# Reading a nanobody interface, mutation by mutation

The surface this nanobody covers lies near the C-terminus of its target, a bacterial substrate of the Dot/Icm secretion system. It spans two helical stretches, the loop between them and the chain's tail, mixing hydrophobic side chains with polar and acidic ones.

Target sequence: MTYIEYFKLQAKNLFKDYKTKTPYLDEVINDYLYEYQPQYFDIEQIILSYDIDEDNFSLMKAQHIIALIVGFHKWADLLKASEFELELAKLLIDNYDKVYVEDWEMYIAGVERDNSISIDPQSKLEIFKQVFLGIES

Starting nanobody: EVQLVESGGGLVKPGGSLRLSCAASGFTFTLPIMFWFRQAPGKEREFVSAIQLSGSANYADSVKGRFTISRDNAKNSLYLQMNSLRAEDTAVYYCVTLKFPGLSYPDYWGQGTLVTVSS

The two are predicted to dock like this:
Amino acid sequence: MTYIEYFKLQAKNLFKDYKTKTPYLDEVINDYLYEYQPQYFDIEQIILSYDIDEDNFSLMKAQHIIALIVGFHKWADLLKASEFELELAKLLIDNYDKVYVEDWEMYIAGVERDNSISIDPQSKLEIFKQVFLGIES
Amino acid sequence: EVQLVESGGGLVKPGGSLRLSCAASGFTFTLPIMFWFRQAPGKEREFVSAIQLSGSANYADSVKGRFTISRDNAKNSLYLQMNSLRAEDTAVYYCVTLKFPGLSYPDYWGQGTLVTVSS
């Protein structure tokens, strides 16, 4: 399975979780809320974290959200990424319940700032493995 | 045990050249970023150069065009070719890498090798 095929699958799985959406009337606020029975992601946390419109969510928006979760600005950027960047992205999404992209982004931005350098994708991947996963390369 | 050991320092005349080496041992990982820092007598430690796994290098303005950093990824060895040396290059030169996990700034330092540029 290629990295791109892998991320397309993750977008489909996120969309499957979204499609478990069931409306219910909340009697306290007298308005509809939604509940989910997700299999793959914490869809409710993702909806909150990315301010998702629950009434207007598509597979294309799921692709966009997957890109955001792994540190890209949009899906098109993920599609153009190097093998090193895609491997890092895969590690981020495979560990999304343990490692948040924001924590990684803060850490690596600190390294770049404190050392006045721009870190290349190969070095970023190795740093992520060592620091966030404890993996030998 | 992690160790960084510098060598190749010595006395050289202005305009001369010197090549520094650093052997890194005790690491179970390839080091993502390696640095040269230097400290002149009575001064604070100063960034000289950094090199990444790809060979991408950065230099302090004061050494650009005169110093060349390189590395051997298989050996975790670091080198600094210093050309057109000046009196202000006189310092103890340190091989440095990041302490993992946790720190965003260099924290593993060798003992240093002295470079003296004098007539």

Every structure and binding effect here is computed by a predictive model, not measured. Residues are numbered sequentially along each chain, not by an antibody scheme. Mutations are always in the binder, within its recognition loops (CDR1, CDR2 and CDR3). Each step mutates the reference, the best design so far, and is compared with it.

## Step 1: S54R + G102L

In CDR2, S54 hydrogen-bonds to target D120, while G102 in CDR3 grazes target Y107. What happens when both grow larger?

Result: The variant is a far poorer predicted binder, with no reliable placement on the target. Arginine could in principle pair with aspartate, but added bulk or the loss of glycine's flexibility may outweigh that.

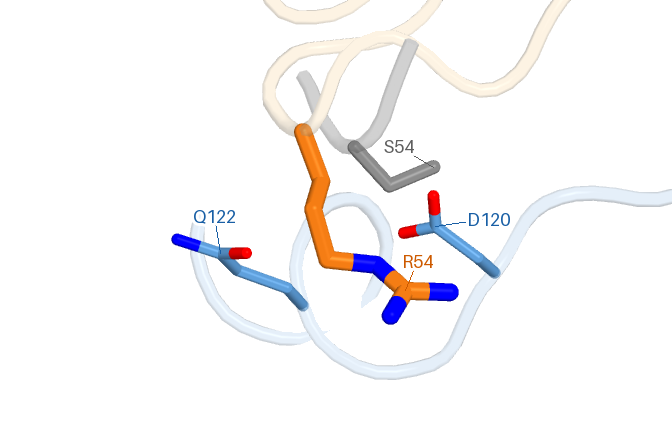
S54R beside target D120 and Q122, with the old side chain gray, the new one orange and target residues blue. Dashes in these pictures mark polar contacts in a single prediction; some don't hold up in repeat predictions, and the text doesn't count them.

## Step 2: Q52N + L98S

Q52 in CDR2 hydrogen-bonds to target S123 and the backbone of S118 and D120, and rests against target I119 and D120. L98 in CDR3 skims target V111 and N115. How do shorter side chains fare?

Result: The pair is computed to be highly unfavorable, and no dependable complex emerges. Reduced reach at 52 or lost hydrophobic support for CDR3 could be responsible.

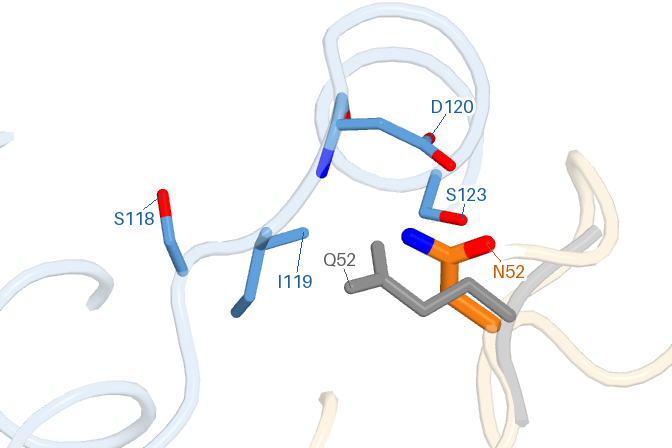
Q52N laid onto the reference pose, with target S118, I119, D120 and S123.

## Step 3: Q52N + N58H

The same shortening of Q52, which grips the target loop, now accompanies a mutation of CDR2's N58, which just reaches target I117. Does the partner matter?

Result: This design is expected to be a weaker binder, though the drop is smaller than in step 2. N52 keeps glutamine's contacts, and H58 lies against target I117 and S118, bonding to the latter's backbone. Binder F29 loses target E136, but the contacts do not clearly explain the decline.

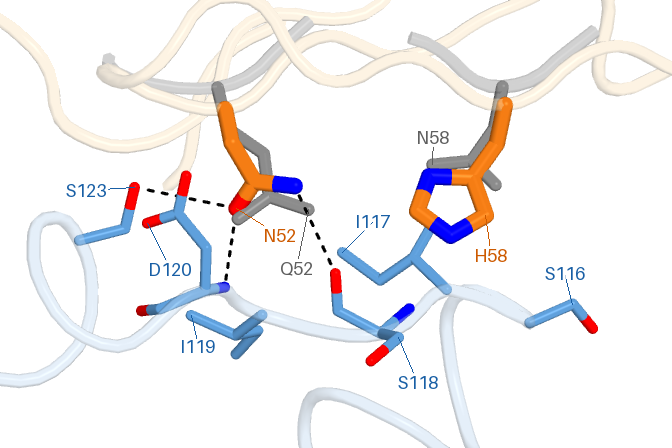
Q52N + N58H with the target stretch from S116 to D120, and S123.

## Step 4: T28N + L103I

T28 in CDR1 hydrogen-bonds to target E136, and the backbone of L103 in CDR3 bonds to target Y107. What do two conservative swaps do?

Result: Predicted binding is about the same, so the reference stays. Both bonds disappear, while binder T30 gains a backbone-to-backbone bond with target S137, which may compensate.

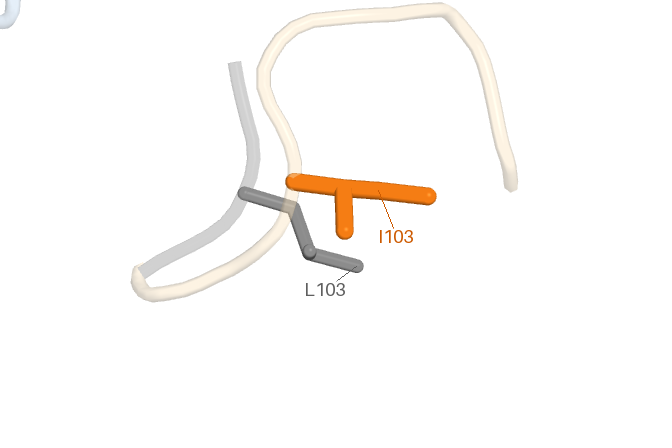
L103I, with no target residue near enough to draw.

## Step 5: T30R + F100R

T30 in CDR1 bonds through its backbone to target Q130, and F100 in CDR3 sits on target I127 and V131. How do two arginines suit this surface?

Result: Together they are computed to be unfavorable. R30 keeps the backbone bond and adds a salt bridge to target E126, but R100 only brushes target E136. Losing phenylalanine's hydrophobic packing probably costs more than the salt bridge returns.

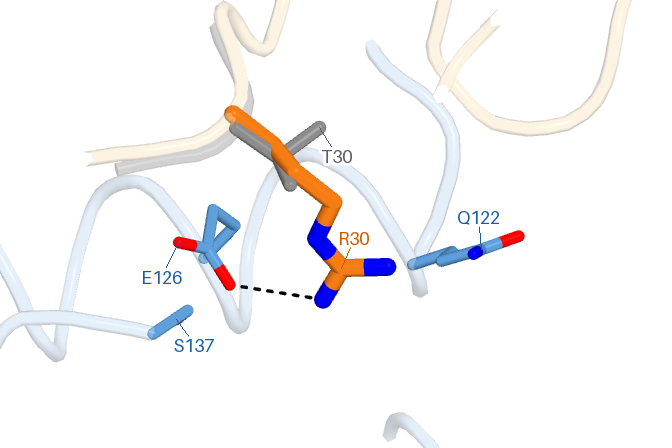
T30R with target Q122, E126 and S137.

## Step 6: L53Y

L53 in CDR2 leans on target Q122 and E126, and its backbone bonds to target S123. What does an aromatic ring change?

Result: The mutation is computed to be roughly neutral and is not kept. Y53 retains those contacts and also packs against target S123, and binder S54 and S56 gain contacts. Meanwhile, T28 and P32 in CDR1 lose hydrogen bonds, so gains and losses may cancel.

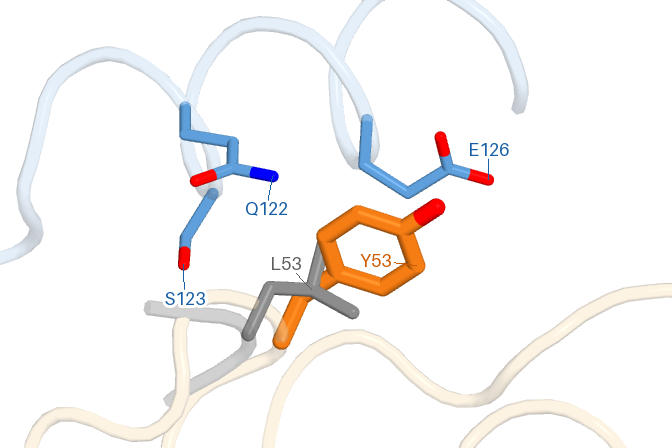
L53Y with target Q122, S123 and E126.

## Step 7: G102K

G102 makes only glancing contact with target Y107. What if it becomes a long, charged lysine?

Result: Expected binding hardly moves, and the reference is unchanged. K102 also only grazes target Y107, so it probably faces solvent. Glycine appears dispensable here, which shifts suspicion in step 1 toward S54R without proving it.

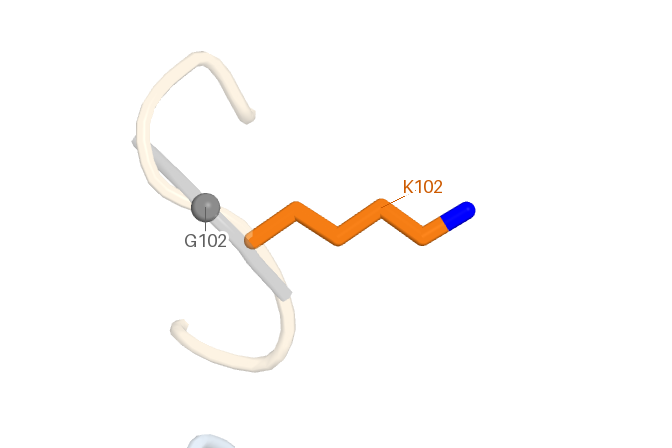
G102K, with no target residue within drawing range.

## Step 8: S54N + L103A

S54 bonds to target D120, and the L103 backbone to target Y107. How does the design take an amide at 54 and a methyl group at 103?

Result: A much weaker binder is expected, and its position is uncertain. Since position 103 accepts a change in step 4, the small hydroxyl at 54 may be the greater loss, although neither mutation is tested alone.

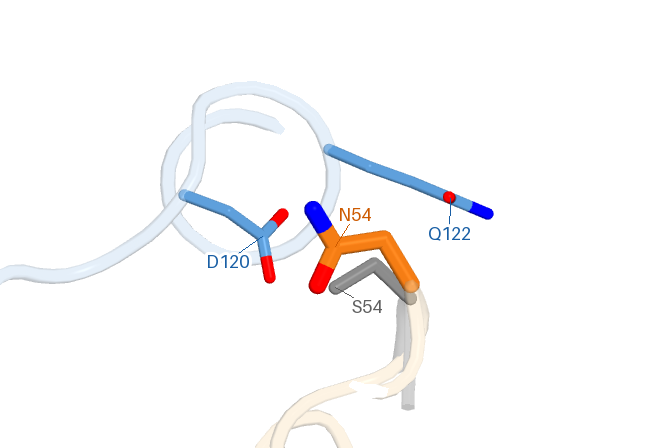
S54N with target D120 and Q122.

## Step 9: Q52I + N58S

Q52 both hydrogen-bonds to and packs against the target loop, whereas N58 hardly meets target I117. What follows from isoleucine and serine here?

Result: The combination is computed to be strongly unfavorable, leaving no trustworthy pose. Isoleucine's side chain cannot form hydrogen bonds, a plausible cause, though N58S may contribute.

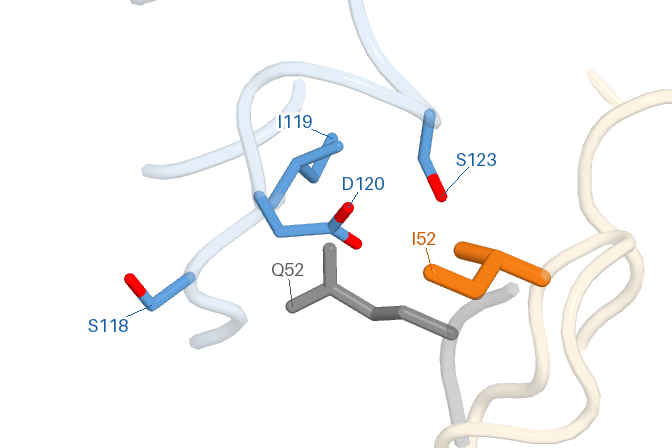
Q52I with target S118, I119, D120 and S123.

## Step 10: F29Y + F100Y

F29 in CDR1 rests on target Q130 and E136, and F100 on target I127 and V131. What does adding a hydroxyl to each ring do?

Result: It yields a far poorer predicted binder that cannot be placed with confidence. Burying a hydroxyl without a partner is costly, which may apply at the hydrophobic patch under F100, but either ring could be responsible.

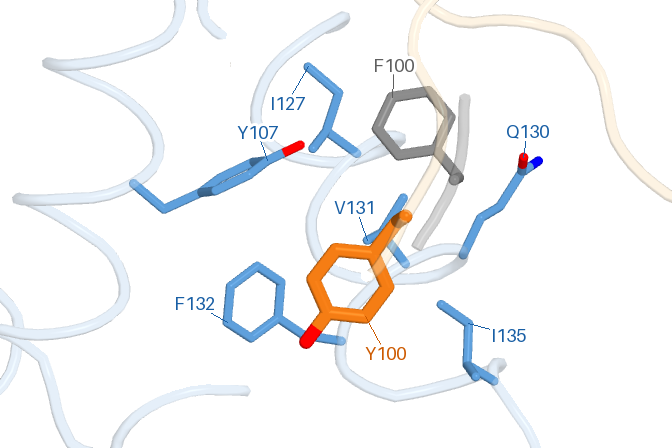
F100Y with target residues including Y107, I127, V131 and F132.

## Step 11: Q52D

Q52 bonds to the backbone of target S118 and D120. How does aspartate behave there, with nothing else changed?

Result: This single mutation is computed to be very unfavorable, with no credible pose. Charged aspartate cannot donate hydrogen bonds as an amide does, and it is probably repelled by target D120.

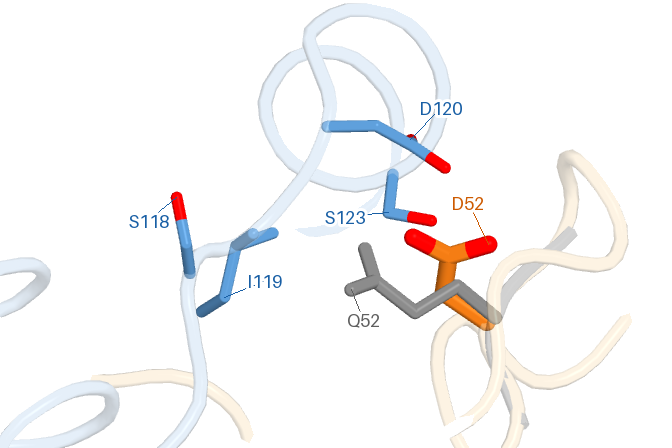
Q52D laid onto the reference pose, with target S118, I119, D120 and S123.

## Step 12: Q52P + L103Y

Q52 lies along target S118 to D120, and L103 offers a backbone bond to target Y107. What comes of putting a ring at each position?

Result: The variant is expected to be a far weaker binder, and no reliable arrangement is found. Proline removes the side-chain amide and may distort CDR2, while the tyrosine's share is unknown.

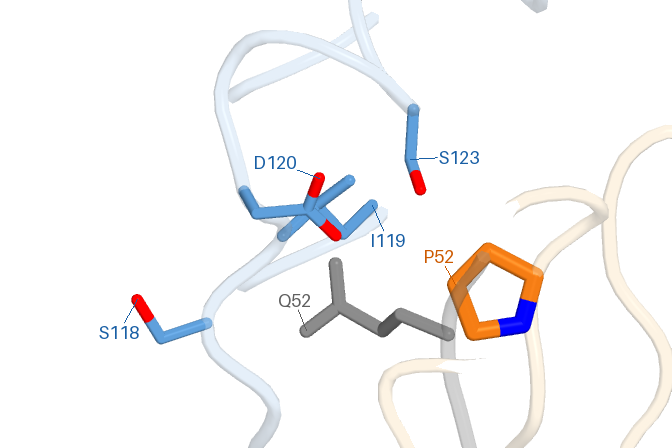
Q52P with target S118, I119, D120 and S123.

## Step 13: Q52T

Threonine is polar and uncharged, like glutamine. Can it take over Q52's bonds to the target loop and S123?

Result: Q52T is a much poorer predicted binder, without a settled pose. Polarity alone seems insufficient, as a short, branched side chain probably cannot span the partners that the amide reaches.

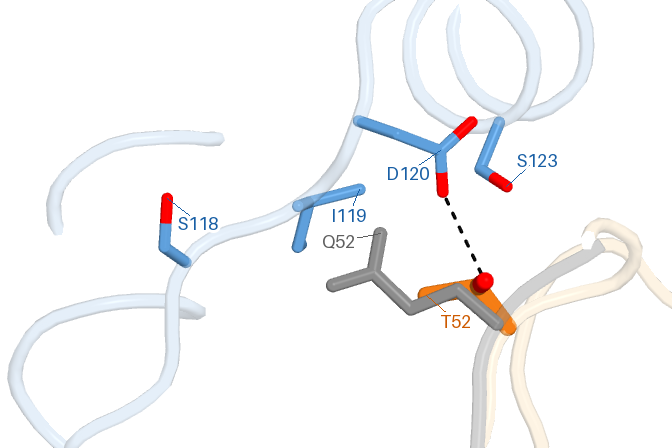
Q52T with target S118, I119, D120 and S123.

## Step 14: F29L + L103D

F29 contacts target Q130 and E136, and the L103 backbone bonds to target Y107. What about a smaller hydrophobe at 29 and an acid at 103?

Result: The design is a better predicted binder and becomes the reference, carrying both mutations forward. L29 nestles against target Q130 and I135, while D103 has no persistent target contact. Binder S54 engages target D120 more fully and F100 reaches target Y107, although the bonds from T28 to target E136 and from Q52 to target S123 are lost. Leucine may fit the tail better, or aspartate may suit an exposed position; the two effects cannot be separated.

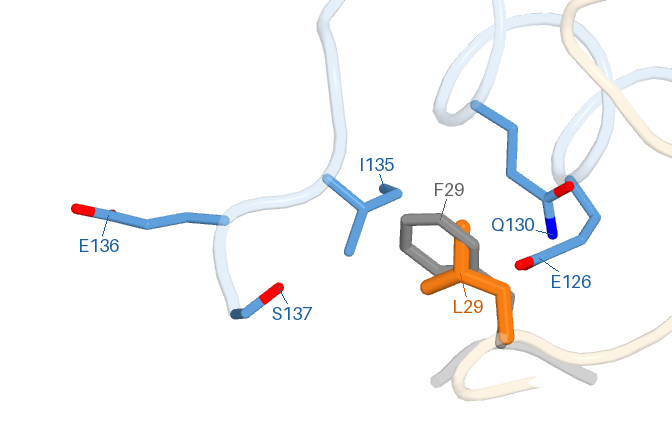
F29L with target E126, Q130, I135, E136 and S137.

## Step 15: Q52N + S54K

In the new reference, Q52 holds the backbone of target S118 and D120, and S54 bonds to target D120 through both side chain and backbone. What if the first shortens and the second becomes lysine?

Result: The change is computed to be severely unfavorable. The nanobody adopts a different pose, in which neither residue keeps a lasting target contact. As in step 1, a long cation may fit poorly at 54, though Q52N is also suspect.

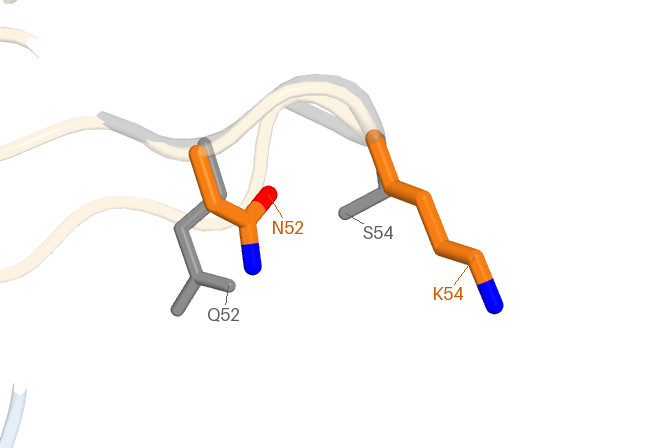
Q52N + S54K, with the reference binder laid onto the variant's pose and no target residue close enough to draw.

## Step 16: P101S

P101 in CDR3 sits against target V131. What happens when rigid proline gives way to serine?

Result: A stronger binder is expected, and P101S joins the reference. The backbones of S101 and S104 now bond to target Y107, and binder Y105 packs against it. Q52 also gains target I117, while F100 leaves target V131 and S104 leaves target V111. Removing proline frees the backbone and restores an NH group, which probably lets CDR3 settle around the target's tyrosine.

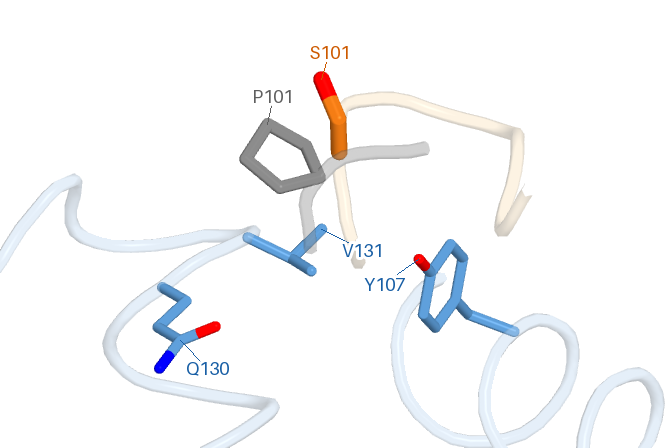
P101S with target Y107, Q130 and V131.

## Step 17: T30I + Y105H

The T30 backbone bonds to target Q130. Y105 in CDR3 covers target Y107, G110, V111 and D114, hydrogen-bonding to D114 and the G110 backbone. How do isoleucine and histidine compare?

Result: Predicted binding is essentially level, so neither is adopted. I30 keeps its backbone bond and adds packing against target E126. H105 retains only target V111 and D114, and S101 loses its bond to target Y107. Gains at 30 and a restored bond from Q52 to target S123 may offset these losses.

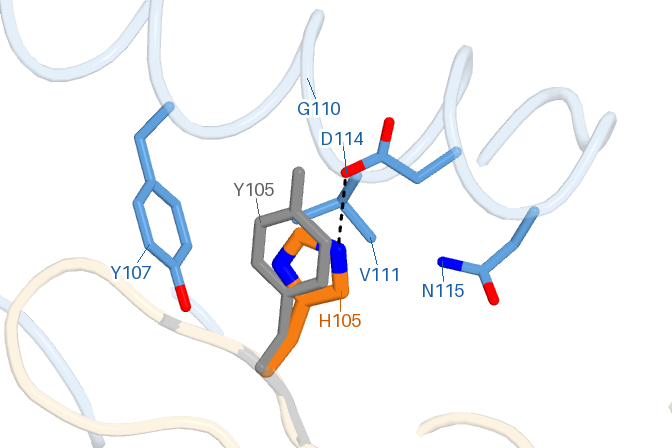
Y105H with target Y107, G110, V111, D114 and N115.

## The overall best design

The design from step 16, F29L + P101S + L103D, ranks highest. It is a far better predicted binder than the start, though its modelled interface is only moderately confident.

Final sequence: EVQLVESGGGLVKPGGSLRLSCAASGFTLTLPIMFWFRQAPGKEREFVSAIQLSGSANYADSVKGRFTISRDNAKNSLYLQMNSLRAEDTAVYYCVTLKFSGDSYPDYWGQGTLVTVSS

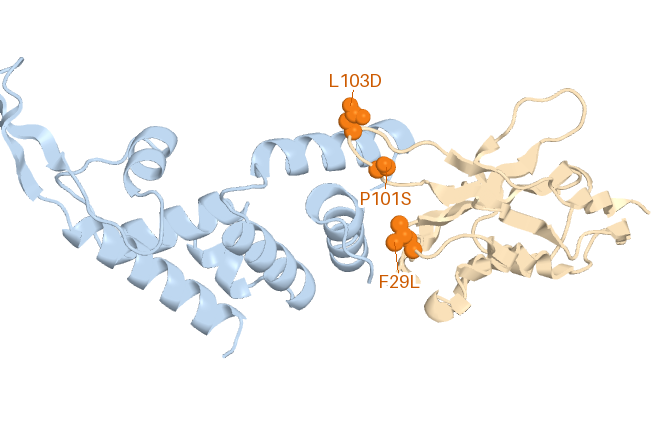
The whole final complex, with the target pale blue, the binder pale orange and side chains that differ from the start as orange spheres.

## What this target wants from a binder

At the target loop around S118 to D120, the predictions favor glutamine at binder position 52 and a small hydrogen-bonding serine at 54. Every variant altering either fares worse, although only 52 is tested alone. Between them, position 53 accepts leucine or tyrosine.

Along the target helices, they favor phenylalanine at binder position 100, against target Y107, V111 and I127. Serine is preferred to proline at 101, where the CDR3 backbone bonds to target Y107, and a hydrogen-bonding ring at 105 meets target D114. In CDR1, P32, I33 and F35 supply packing but are never varied, while position 30 keeps its backbone bond to target Q130 with each side chain tried. L29 and D103 are favored as a pair.

The predictions argue against replacing Q52, enlarging S54 or making F100 more polar, with the last two resting on paired mutations. They also give no support to adding positive charge simply because the surface is acidic: no variant introducing arginine or lysine improves predicted binding.